Mutating an antibody Fv against a 2Fe-2S domain protein

The target is a 2Fe-2S iron-sulfur cluster binding domain-containing protein from a gammaproteobacterium. The site spans strands, loops and a short helical stretch, mixing hydrophobic and charged side chains.

Target sequence: MAETIHHVTVLPSGESFACTAQQSVLAAAHEANILISYSCRSGQCGSCMGKLLLGEIQYPAGLPDAISTAQAEAGYVLFCSAFATSDLTIELIEPEFAQD

Starting Fv: VH: EVQLVESGGGVVQPGRSLRLSCAASGFALEFEDMHWVRQAPGKGPEWVAVIFTHISYAHSADSVKGRFTISRDNSFNTLYLQMNSLGPEDTAVYYCARLSAGFTRGKISSSFAFWGQGTLVTVSS VL: QSVLTQPPSVSGAPGQRVTISCTGSSSNIGGGYSVHWYQQLPGRAPKLLIFDNNQRPSGVPDRFSGSKSGTSASLAITGLQTEDEAYYYCQSVDPSLFAWVFGGGTKVTVL

Co-folded model of the target and the binder:
Amino acid sequence: MAETIHHVTVLPSGESFACTAQQSVLAAAHEANILISYSCRSGQCGSCMGKLLLGEIQYPAGLPDAISTAQAEAGYVLFCSAFATSDLTIELIEPEFAQD
Amino acid sequence: EVQLVESGGGVVQPGRSLRLSCAASGFALEFEDMHWVRQAPGKGPEWVAVIFTHISYAHSADSVKGRFTISRDNSFNTLYLQMNSLGPEDTAVYYCARLSAGFTRGKISSSFAFWGQGTLVTVSS
Amino acid sequence: QSVLTQPPSVSGAPGQRVTISCTGSSSNIGGGYSVHWYQQLPGRAPKLLIFDNNQRPSGVPDRFSGSKSGTSASLAITGLQTEDEAYYYCQSVDPSLFAWVFGGGTKVTVL
């Protein structure tokens, strides 16, 4: 299979990592030793929430339980469930903001 | 309902400064990324600046970098654009705008769903 | 010099079909970034018309449709009506510029 590789940039740090189309953003970040908080890895908690600043993602299993429609419309993303469909620019959010 | 109302436009001489305001209602400004978009007479829109929900990061277009600063005051639910060193090329209607992400077939992408009425800035000698 | 290129004008008679092209590059539309379309009536702010290449917001008639292929996108208006006379702008993102980018606009004239 063609290995579509997307580049994910984290702001404000400027760190970046490769993310294939076959792995979640969380999995790719962890392979690159970039910490994204997680707990359940299934989208049932908000620990892996961050903000999509530029780019597009897909949830193959649909919108996860831990993210509301309003949060999704505002650009919040659960990285444990999200797959990149383009290069991304993201912001990691402290768990306290993710539960907002 | 979501409303955005810009103010502060006017006629200024080159080299001067101007501050635009955008009063938001129907939502809390601090929880939304907010944008300024301008449109010169007879031309298409040009994105100017964004301030992200986490106040530590704002970003502006190369054409205005170093001259324009986007900011907000959450207690007054108001967005600002500080415009310094204005030139004739900055003549435009300035809109504040908000993205909304569409969730379709598991895909998320964002478009400018909300716009104010705009405020005109004219830079002329 | 808009990042996305649109024809300056198109025209058609009532009931006809018109199309508006939007041409970008590999750094924006061609990089997998969605295209959105806005309608602007004289003296008014732009209004979202099409999002995510081909999705219509509630209240937008089905005679408006969009498509994307390669580095280009297209807006089609079928059954052209007099109230469709307006300016139309395409929009995408360009991460190489860290920017939201627009076309220069197309005036649709109803004959």
């Amino acid at each position: 299979m063609a290995e579509t590789i997307h580049h994910v940039t984290v702001l404000p740090s400027g760190e970046s990592f490769a993310c294939t189309a076959q792995q979640s953003v969380l999995a790719a970040a962890h392979e690159a030793n970039i910490l994204i908080s997680y707990s359940c890895r299934s989208g049932q908690c908000g620990s892996c929430m961050g903000k999509l600043l530029l780019g597009e993602i897909q949830y193959p299993a649909g919108l996860p339980d831990a993210i509301s429609t309003a949060q999704a419309e505002a650009g919040y993303v659960l990285f444990c469930s999200a797959f990149a469909t383009s290069d991304l620019t993201i912001e990691l959010i402290e768990p306290e903001f993710a539960q907002d | 309902e979501v409303q955005l109302v810009e103010s502060g436009g006017g006629v200024v001489q080159p080299g001067r400064s101007l501050r635009l305001s955008c009063a938001a209602s129907g939502f809390a400004l601090e929880f939304e990324d907010m944008h300024w978009v301008r449109q010169a007479p007879g031309k298409g829109p040009e994105w100017v600046a964004v301030i992200f929900t986490h106040i530590s990061y704002a970003h502006s277009a190369d054409s205005v970098k170093g001259r324009f600063t986007i900011s907000r005051d959450n207690s007054f639910n108001t967005l600002y654009l500080q415009m310094n060193s204005l030139g004739p090329e900055d003549t435009a209607v300035y809109y504040c705008a908000r993205l909304s992400a569409g969730f379709t077939r598991g895909k998320i992408s964002s478009s400018f769903a909300f716009w104010g009425q705009g405020t005109l800035v004219t830079v002329s000698s | 010099q808009s990042v996305l290129t649109q024809p300056p004008s198109v025209s058609g008679a009532p009931g006809q079909r018109v199309t508006i092209s939007c041409t970008g590059s590999s750094s924006n539309i061609g990089g997998g970034y969605s295209v959105h379309w806005y309608q602007q009536l004289p003296g008014r702010a732009p209004k979202l018309l099409i999002f995510d290449n081909n999705q219509r917001p509630s209240g937008v008639p089905d005679r408006f449709s969009g498509s994307k292929s390669g580095t280009s996108a297209s807006l089609a208006i079928t059954g052209l009506q007099t109230e469709d006379e307006a300016y139309y702008y395409c929009q995408s993102v360009d991460p190489s510029l860290f920017a939201w980018v627009f076309g220069g606009g197309t005036k649709v004239t109803v004959l």

Every structure and binding outcome here comes from computation, and none from experiment. Binder residues are marked VH or VL, unmarked residues belong to the target, and numbering is sequential along each chain. Each trial modifies the parent sequence, the best design so far.

Trial 1. Problem: VH S110, in CDR-H3, has no stable contact with the target. What does VH S110L do? Solution: Predicted affinity rises sharply, and the mutation enters the parent sequence. The leucine rests against L52, while the VH F31 backbone gains a hydrogen bond to Y76. A longer, nonpolar side chain probably reaches hydrophobic surface that serine cannot.

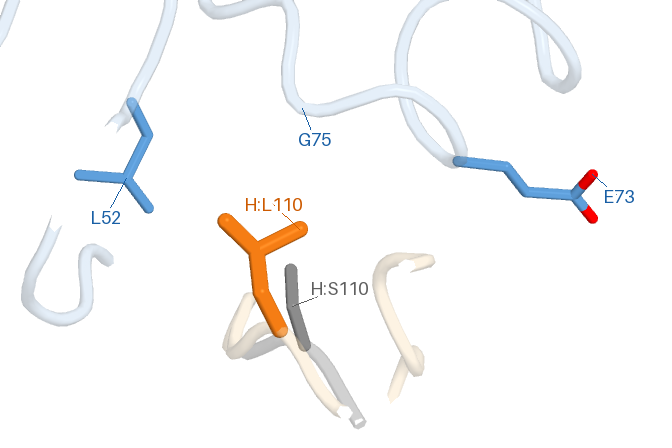
VH S110L, with the old side chain in gray, the new one in orange, and target residues L52, E73 and G75 in blue. The close-ups each come from a single predicted structure, whose polar contacts are dashed; the description keeps to bonds found in a majority of the models.

Trial 2. Problem: VL Y33, in CDR-L1, lies against G55 and S86, and VL P95, in CDR-L3, grazes L54. How do VL Y33R and VL P95L fare together? Solution: Computed binding goes down, so the parent sequence stands. The leucine meets L54 and D87, but the arginine only skims E56, S86 and D87, and VH R105 loses its backbone hydrogen bond to Q58. Losing the ring's flat contact may outweigh the leucine's contribution.

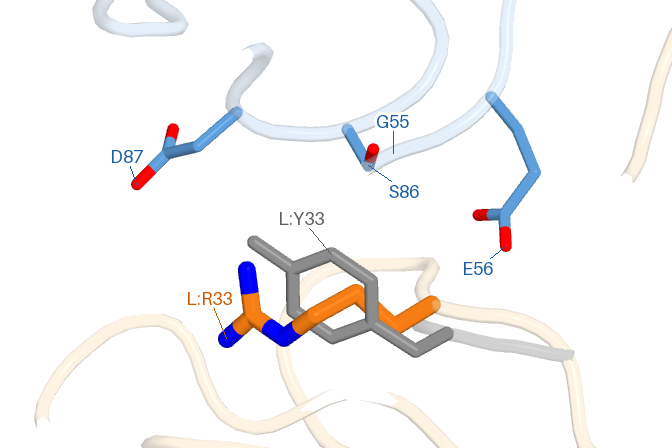
VL Y33R beside target G55, E56, S86 and D87.

Trial 3. Problem: In CDR-H2, VH T53 brushes K51, Y76 and E91, while VH H54 hydrogen-bonds to Y76 and E91 and nestles against both and I93. What follows from VH T53S with VH H54D? Solution: The pair is predicted to impair binding severely and is dropped. The serine remains marginal, and the aspartate gives up the histidine's contacts while placing negative charge near E91. Repulsion and lost packing are the likely costs.

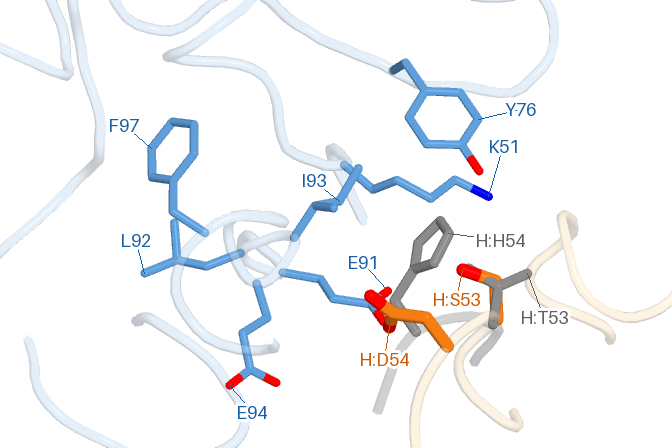
VH T53S and VH H54D near target K51, Y76, E91 and I93.

Trial 4. Problem: VH F31, in CDR-H1, hydrogen-bonds to Y76 through its backbone, and VH S109, in CDR-H3, touches E56. What happens with VH F31H and VH S109L? Solution: Predicted affinity falls steeply, and neither is kept. The histidine only grazes K51 and Y76, while the leucine sits against E56. The lost hydrogen bond or a greasy group beside a carboxylate could be responsible, despite contacts gained elsewhere.

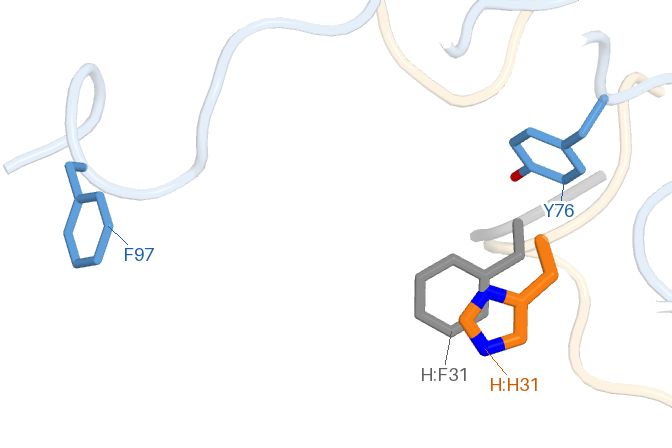
VH F31H with target Y76 and F97.

Trial 5. Problem: VH F103, in CDR-H3, leans on A72 and E73, and VL P95 still grazes L54. Where do VH F103T and VL P95F take the design? Solution: Computed binding goes up, and both join the parent sequence. The threonine retains contact with A72, and the phenylalanine just brushes L54 and D87. Elsewhere, VH S109 gains a hydrogen bond to E56 and VH L110 settles against G75. CDR-H3 may seat better, though neither mutation can be credited alone.

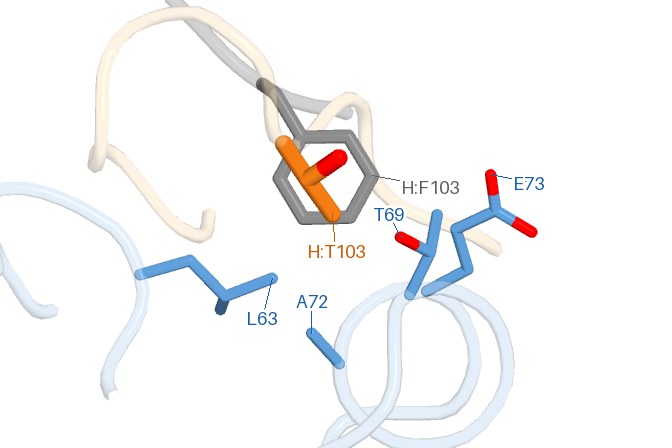
VH F103T among target L63, T69, A72 and E73.

Trial 6. Problem: VH I108, in CDR-H3, pairs its backbone with I57 and fits against I57 and Y59. What is the effect of VH I108Y? Solution: Predicted affinity falls sharply, so isoleucine stays. The tyrosine instead contacts L52, A74 and G75, hydrogen-bonding to the L52 backbone. The binder shifts, and CDR-H2 loses contacts with Y76, L11 and P12. The ring seems too bulky for the original seat.

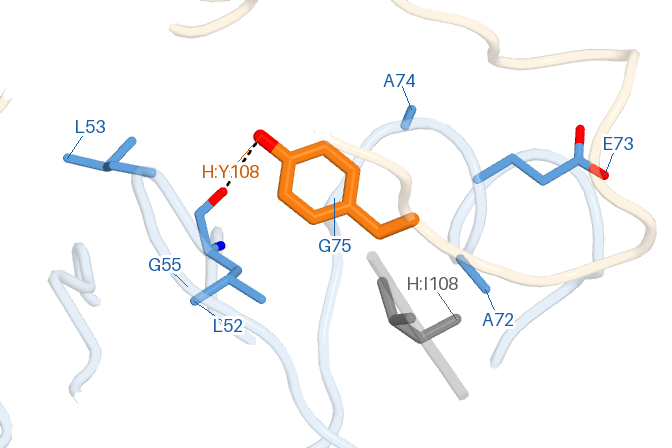
VH I108Y with target L52, A74 and G75.

Trial 7. Problem: VH K107, in CDR-H3, lies along E56 and forms a salt bridge with it. How does VH K107R compare? Solution: Computed binding goes down by a wide margin, and lysine is retained. Arginine preserves the salt bridge but rests against I57 instead of E56. Side-chain fit may matter beyond charge, although these contacts hardly explain so large a loss.

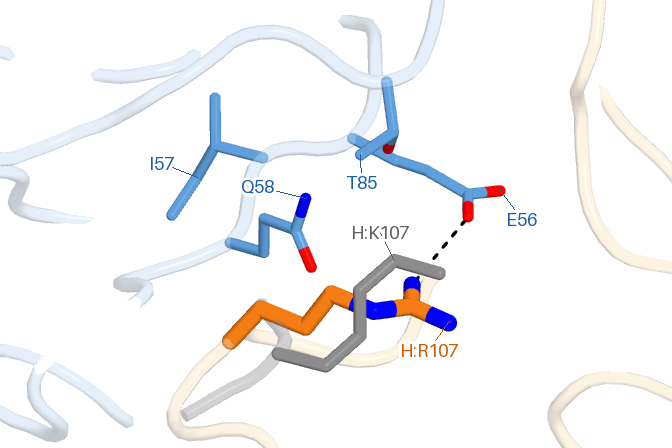
VH K107R near target E56, I57, Q58 and T85.

Trial 8. Problem: VH T53 makes only glancing contact with K51, Y76 and E91. What does VH T53S do alone? Solution: Predicted affinity is about unchanged, and threonine stays. Serine hydrogen-bonds to K51 while VH I55 loses contact with E91, perhaps an even trade. This points to VH H54D as the liability in trial 3, though the parent sequence has since changed.

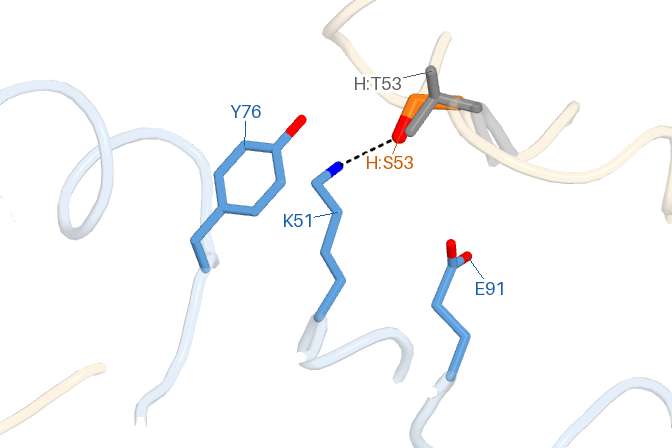
VH T53S beside target K51, Y76 and E91.

Trial 9. Problem: VH G106, in CDR-H3, makes backbone hydrogen bonds to Q58 and Y59, and VL V93, in CDR-L3, touches L54. What comes of VH G106N with VL V93A? Solution: Computed binding holds roughly level, and neither is adopted. Asparagine keeps the Y59 bond and lies against Y59 and G62, while alanine still reaches L54. Added contacts, including VL packing at D87 and T89, may offset the lost hydrogen bonds to Q58.

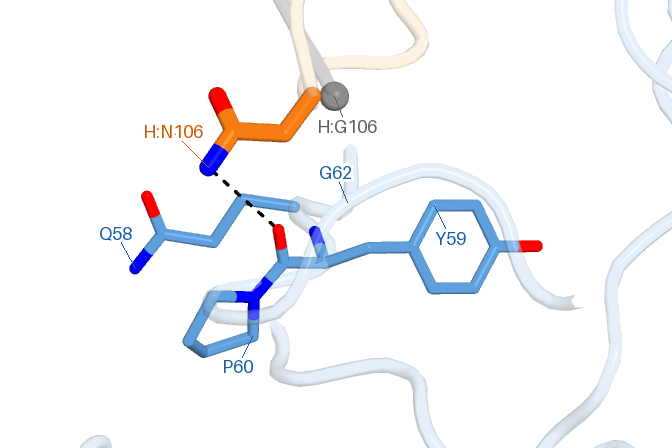
VH G106N with target Q58, Y59, P60 and G62.

Trial 10. Problem: VH S109 hydrogen-bonds to E56, while VL Y33 covers G55 and S86 and bonds to the D87 backbone. How do VH S109R and VL Y33R perform? Solution: They are predicted to impair binding greatly and are discarded. VH R109 forms a salt bridge with E56 and a hydrogen bond to T85, and VL R33 pairs with D87. However, VH K107 loses its hold on E56. The new salt bridges apparently cannot repay losing both that interaction and the tyrosine's contacts.

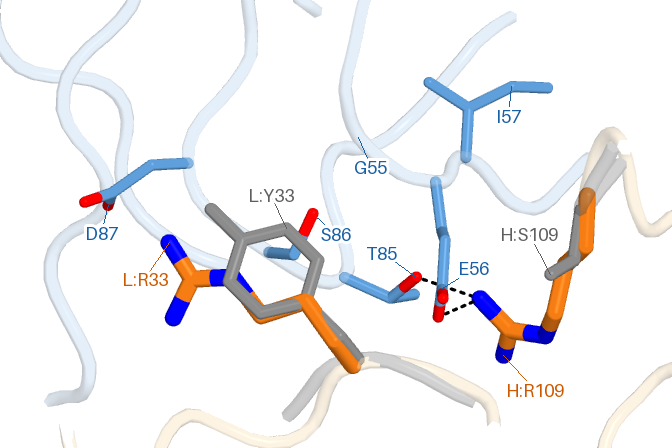
VH S109R and VL Y33R around target G55, E56, T85, S86 and D87.

Trial 11. Problem: VL F95 lightly touches L54 and D87. What does adding a hydroxyl through VL F95Y do? Solution: Predicted affinity scarcely moves, and phenylalanine remains. Tyrosine makes the same faint contacts, suggesting that this position lies at the interface's rim.

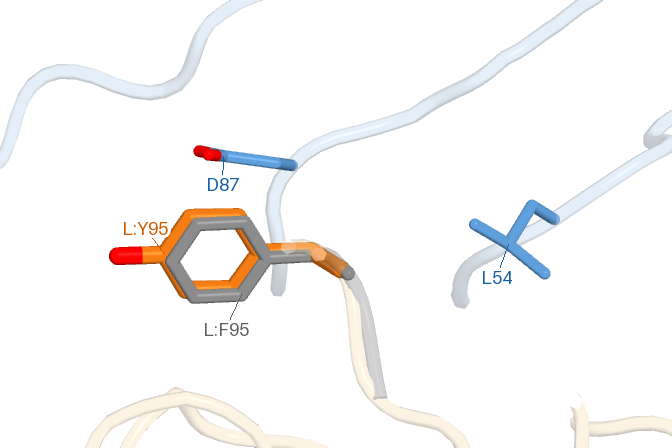
VL F95Y beside target L54 and D87.

Trial 12. Problem: VH I55, in CDR-H2, sits against L11, P12 and E91, and VL S34, in CDR-L1, hydrogen-bonds to E56 through backbone and side chain. What results from VH I55W with VL S34H? Solution: Computed binding goes far down, leaving the parent sequence in place. No reliable bound arrangement emerges, so the new contacts are unknown. Either larger ring might crowd a closely fitted spot.

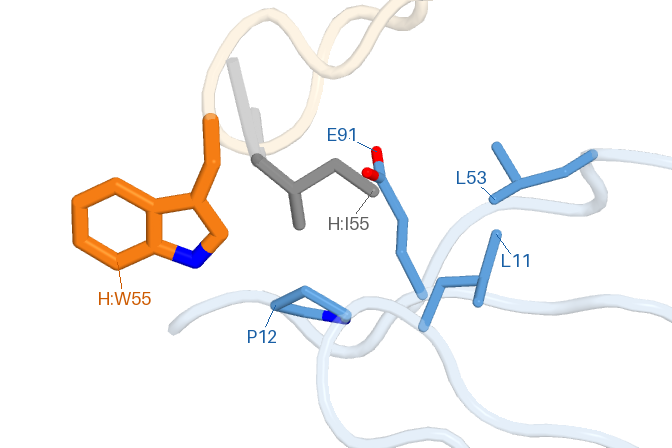
VH I55W, overlaid on the parent's pose, with target L11, P12, L53 and E91.

Trial 13. Problem: VH H54 contacts Y76, E91 and I93, and VH K107 pairs with E56. What about VH H54E with VH K107Y? Solution: Predicted affinity falls heavily, and both are set aside. The binder cannot be placed with confidence. Plausibly, glutamate repels E91, as suspected for aspartate, and tyrosine cannot replace the salt bridge.

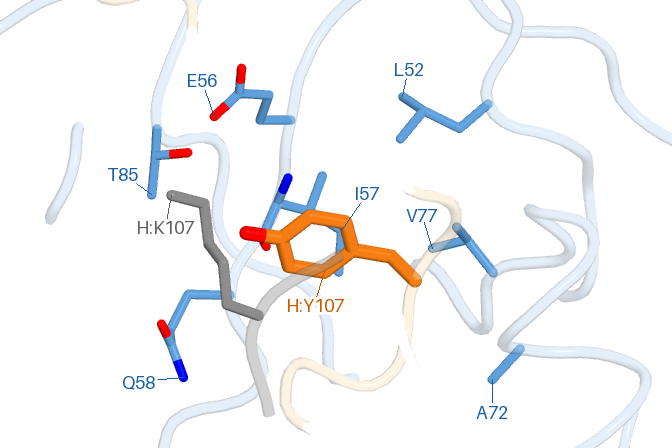
VH K107Y, overlaid on the parent's pose, near target E56, I57 and Q58.

Trial 14. Problem: VH T103 rests on A72, and VH I108 on I57 and Y59. How does VH T103H combine with VH I108Y? Solution: The combination is predicted to impair binding strongly and is not kept. Histidine merely grazes E73, while tyrosine again moves to L52, A74 and G75, with a shifted pose and lost CDR-H2 contacts. Trial 6 suggests that the tyrosine alone suffices for this.

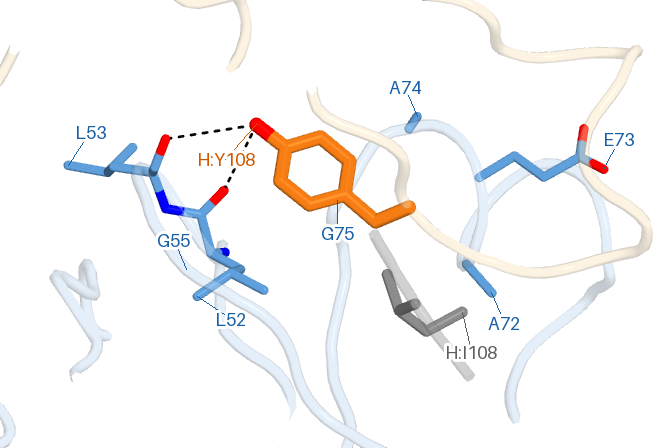
VH I108Y among target L52, E73, A74 and G75.

Trial 15. Problem: VH L110 now lies against G75. What does VH L110V do? Solution: Computed binding goes down sharply, so leucine stays. Valine finds no lasting contact, and CDR-H2 gains contacts with K51 but loses others with L11, P12 and E91. Since serine also falls short here, reach probably matters beyond hydrophobicity.

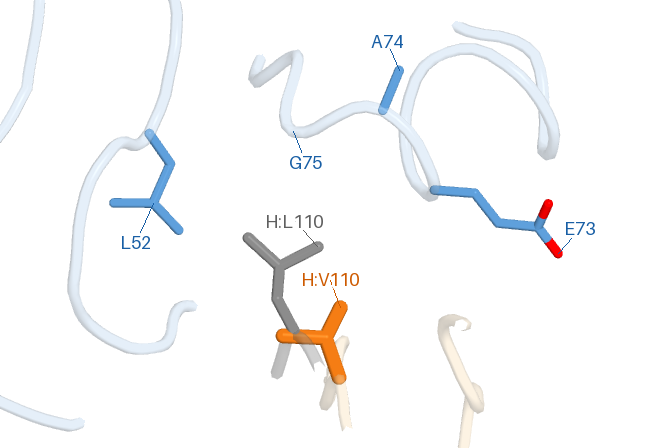
VH L110V with target L52, E73, A74 and G75.

Trial 16. Problem: VH D33, in CDR-H1, forms a salt bridge with K51, as VH K107 does with E56. What follows from VH D33F and VH K107E? Solution: Predicted affinity falls a long way, and neither is carried forward. The pose is too uncertain to read contacts from. Presumably both salt bridges vanish and the glutamate repels E56, but their shares cannot be separated.

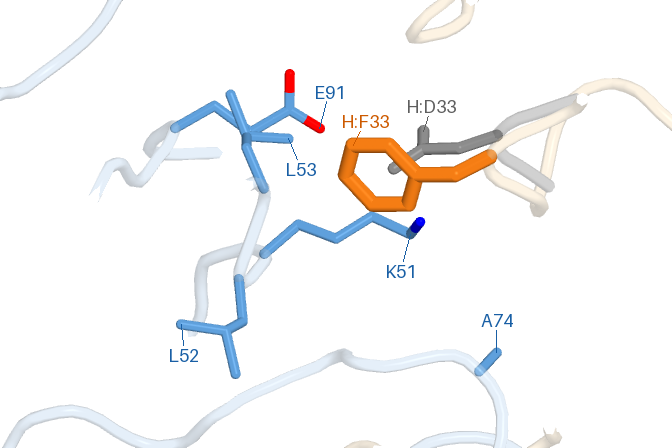
VH D33F, overlaid on the parent's pose, near target K51, L52 and L53.

The best design carries VH S110L, VH F103T and VL P95F, and its predicted binding is far better than that of the starting Fv.

Final Fv: VH: EVQLVESGGGVVQPGRSLRLSCAASGFALEFEDMHWVRQAPGKGPEWVAVIFTHISYAHSADSVKGRFTISRDNSFNTLYLQMNSLGPEDTAVYYCARLSAGTTRGKISLSFAFWGQGTLVTVSS VL: QSVLTQPPSVSGAPGQRVTISCTGSSSNIGGGYSVHWYQQLPGRAPKLLIFDNNQRPSGVPDRFSGSKSGTSASLAITGLQTEDEAYYYCQSVDFSLFAWVFGGGTKVTVL

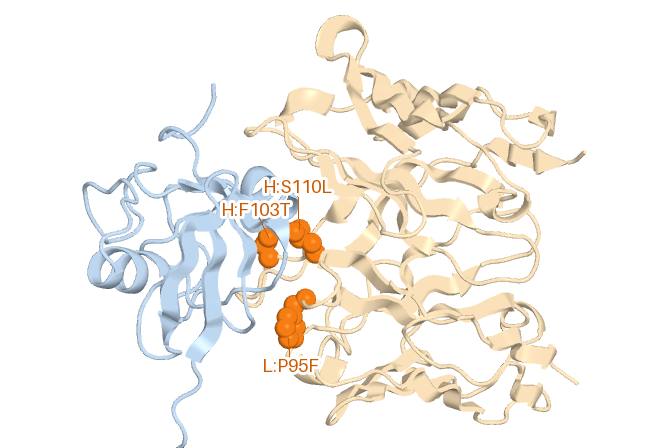
The final complex, with the target in pale blue, the binder in pale orange, and side chains that differ from the start as orange spheres.

What, then, does this target want? The predictions favor a CDR-H3 whose backbone pairs with I57, Y59 and E73, with isoleucine at VH 108 and the reach of leucine at VH 110. Around E56, they favor lysine at VH 107 and small hydrogen-bonding serines at VH 109 and VL 34. The best model also pairs VH D33 with K51, sets VH H54 against Y76 and E91, and lays VL Y33 across G55 and S86. Nonpolar and aromatic side chains at VH 52, 55 and 57 and VL 93, 98 and 100 cover L11, L53 and L54.

There appears to be some latitude at VH 53 and VL 95 and, judging only from paired mutations, at VH 103, VH 106 and VL 93. The predictions disfavor acids at VH 54, tyrosine at VH 108, shorter side chains at VH 110 and arginine at VH 107, as well as the tested pairs that enlarge VH 109 or put arginine at VL 33. On this site, a new contact or complementary charge is expected to help only if the surrounding fit survives.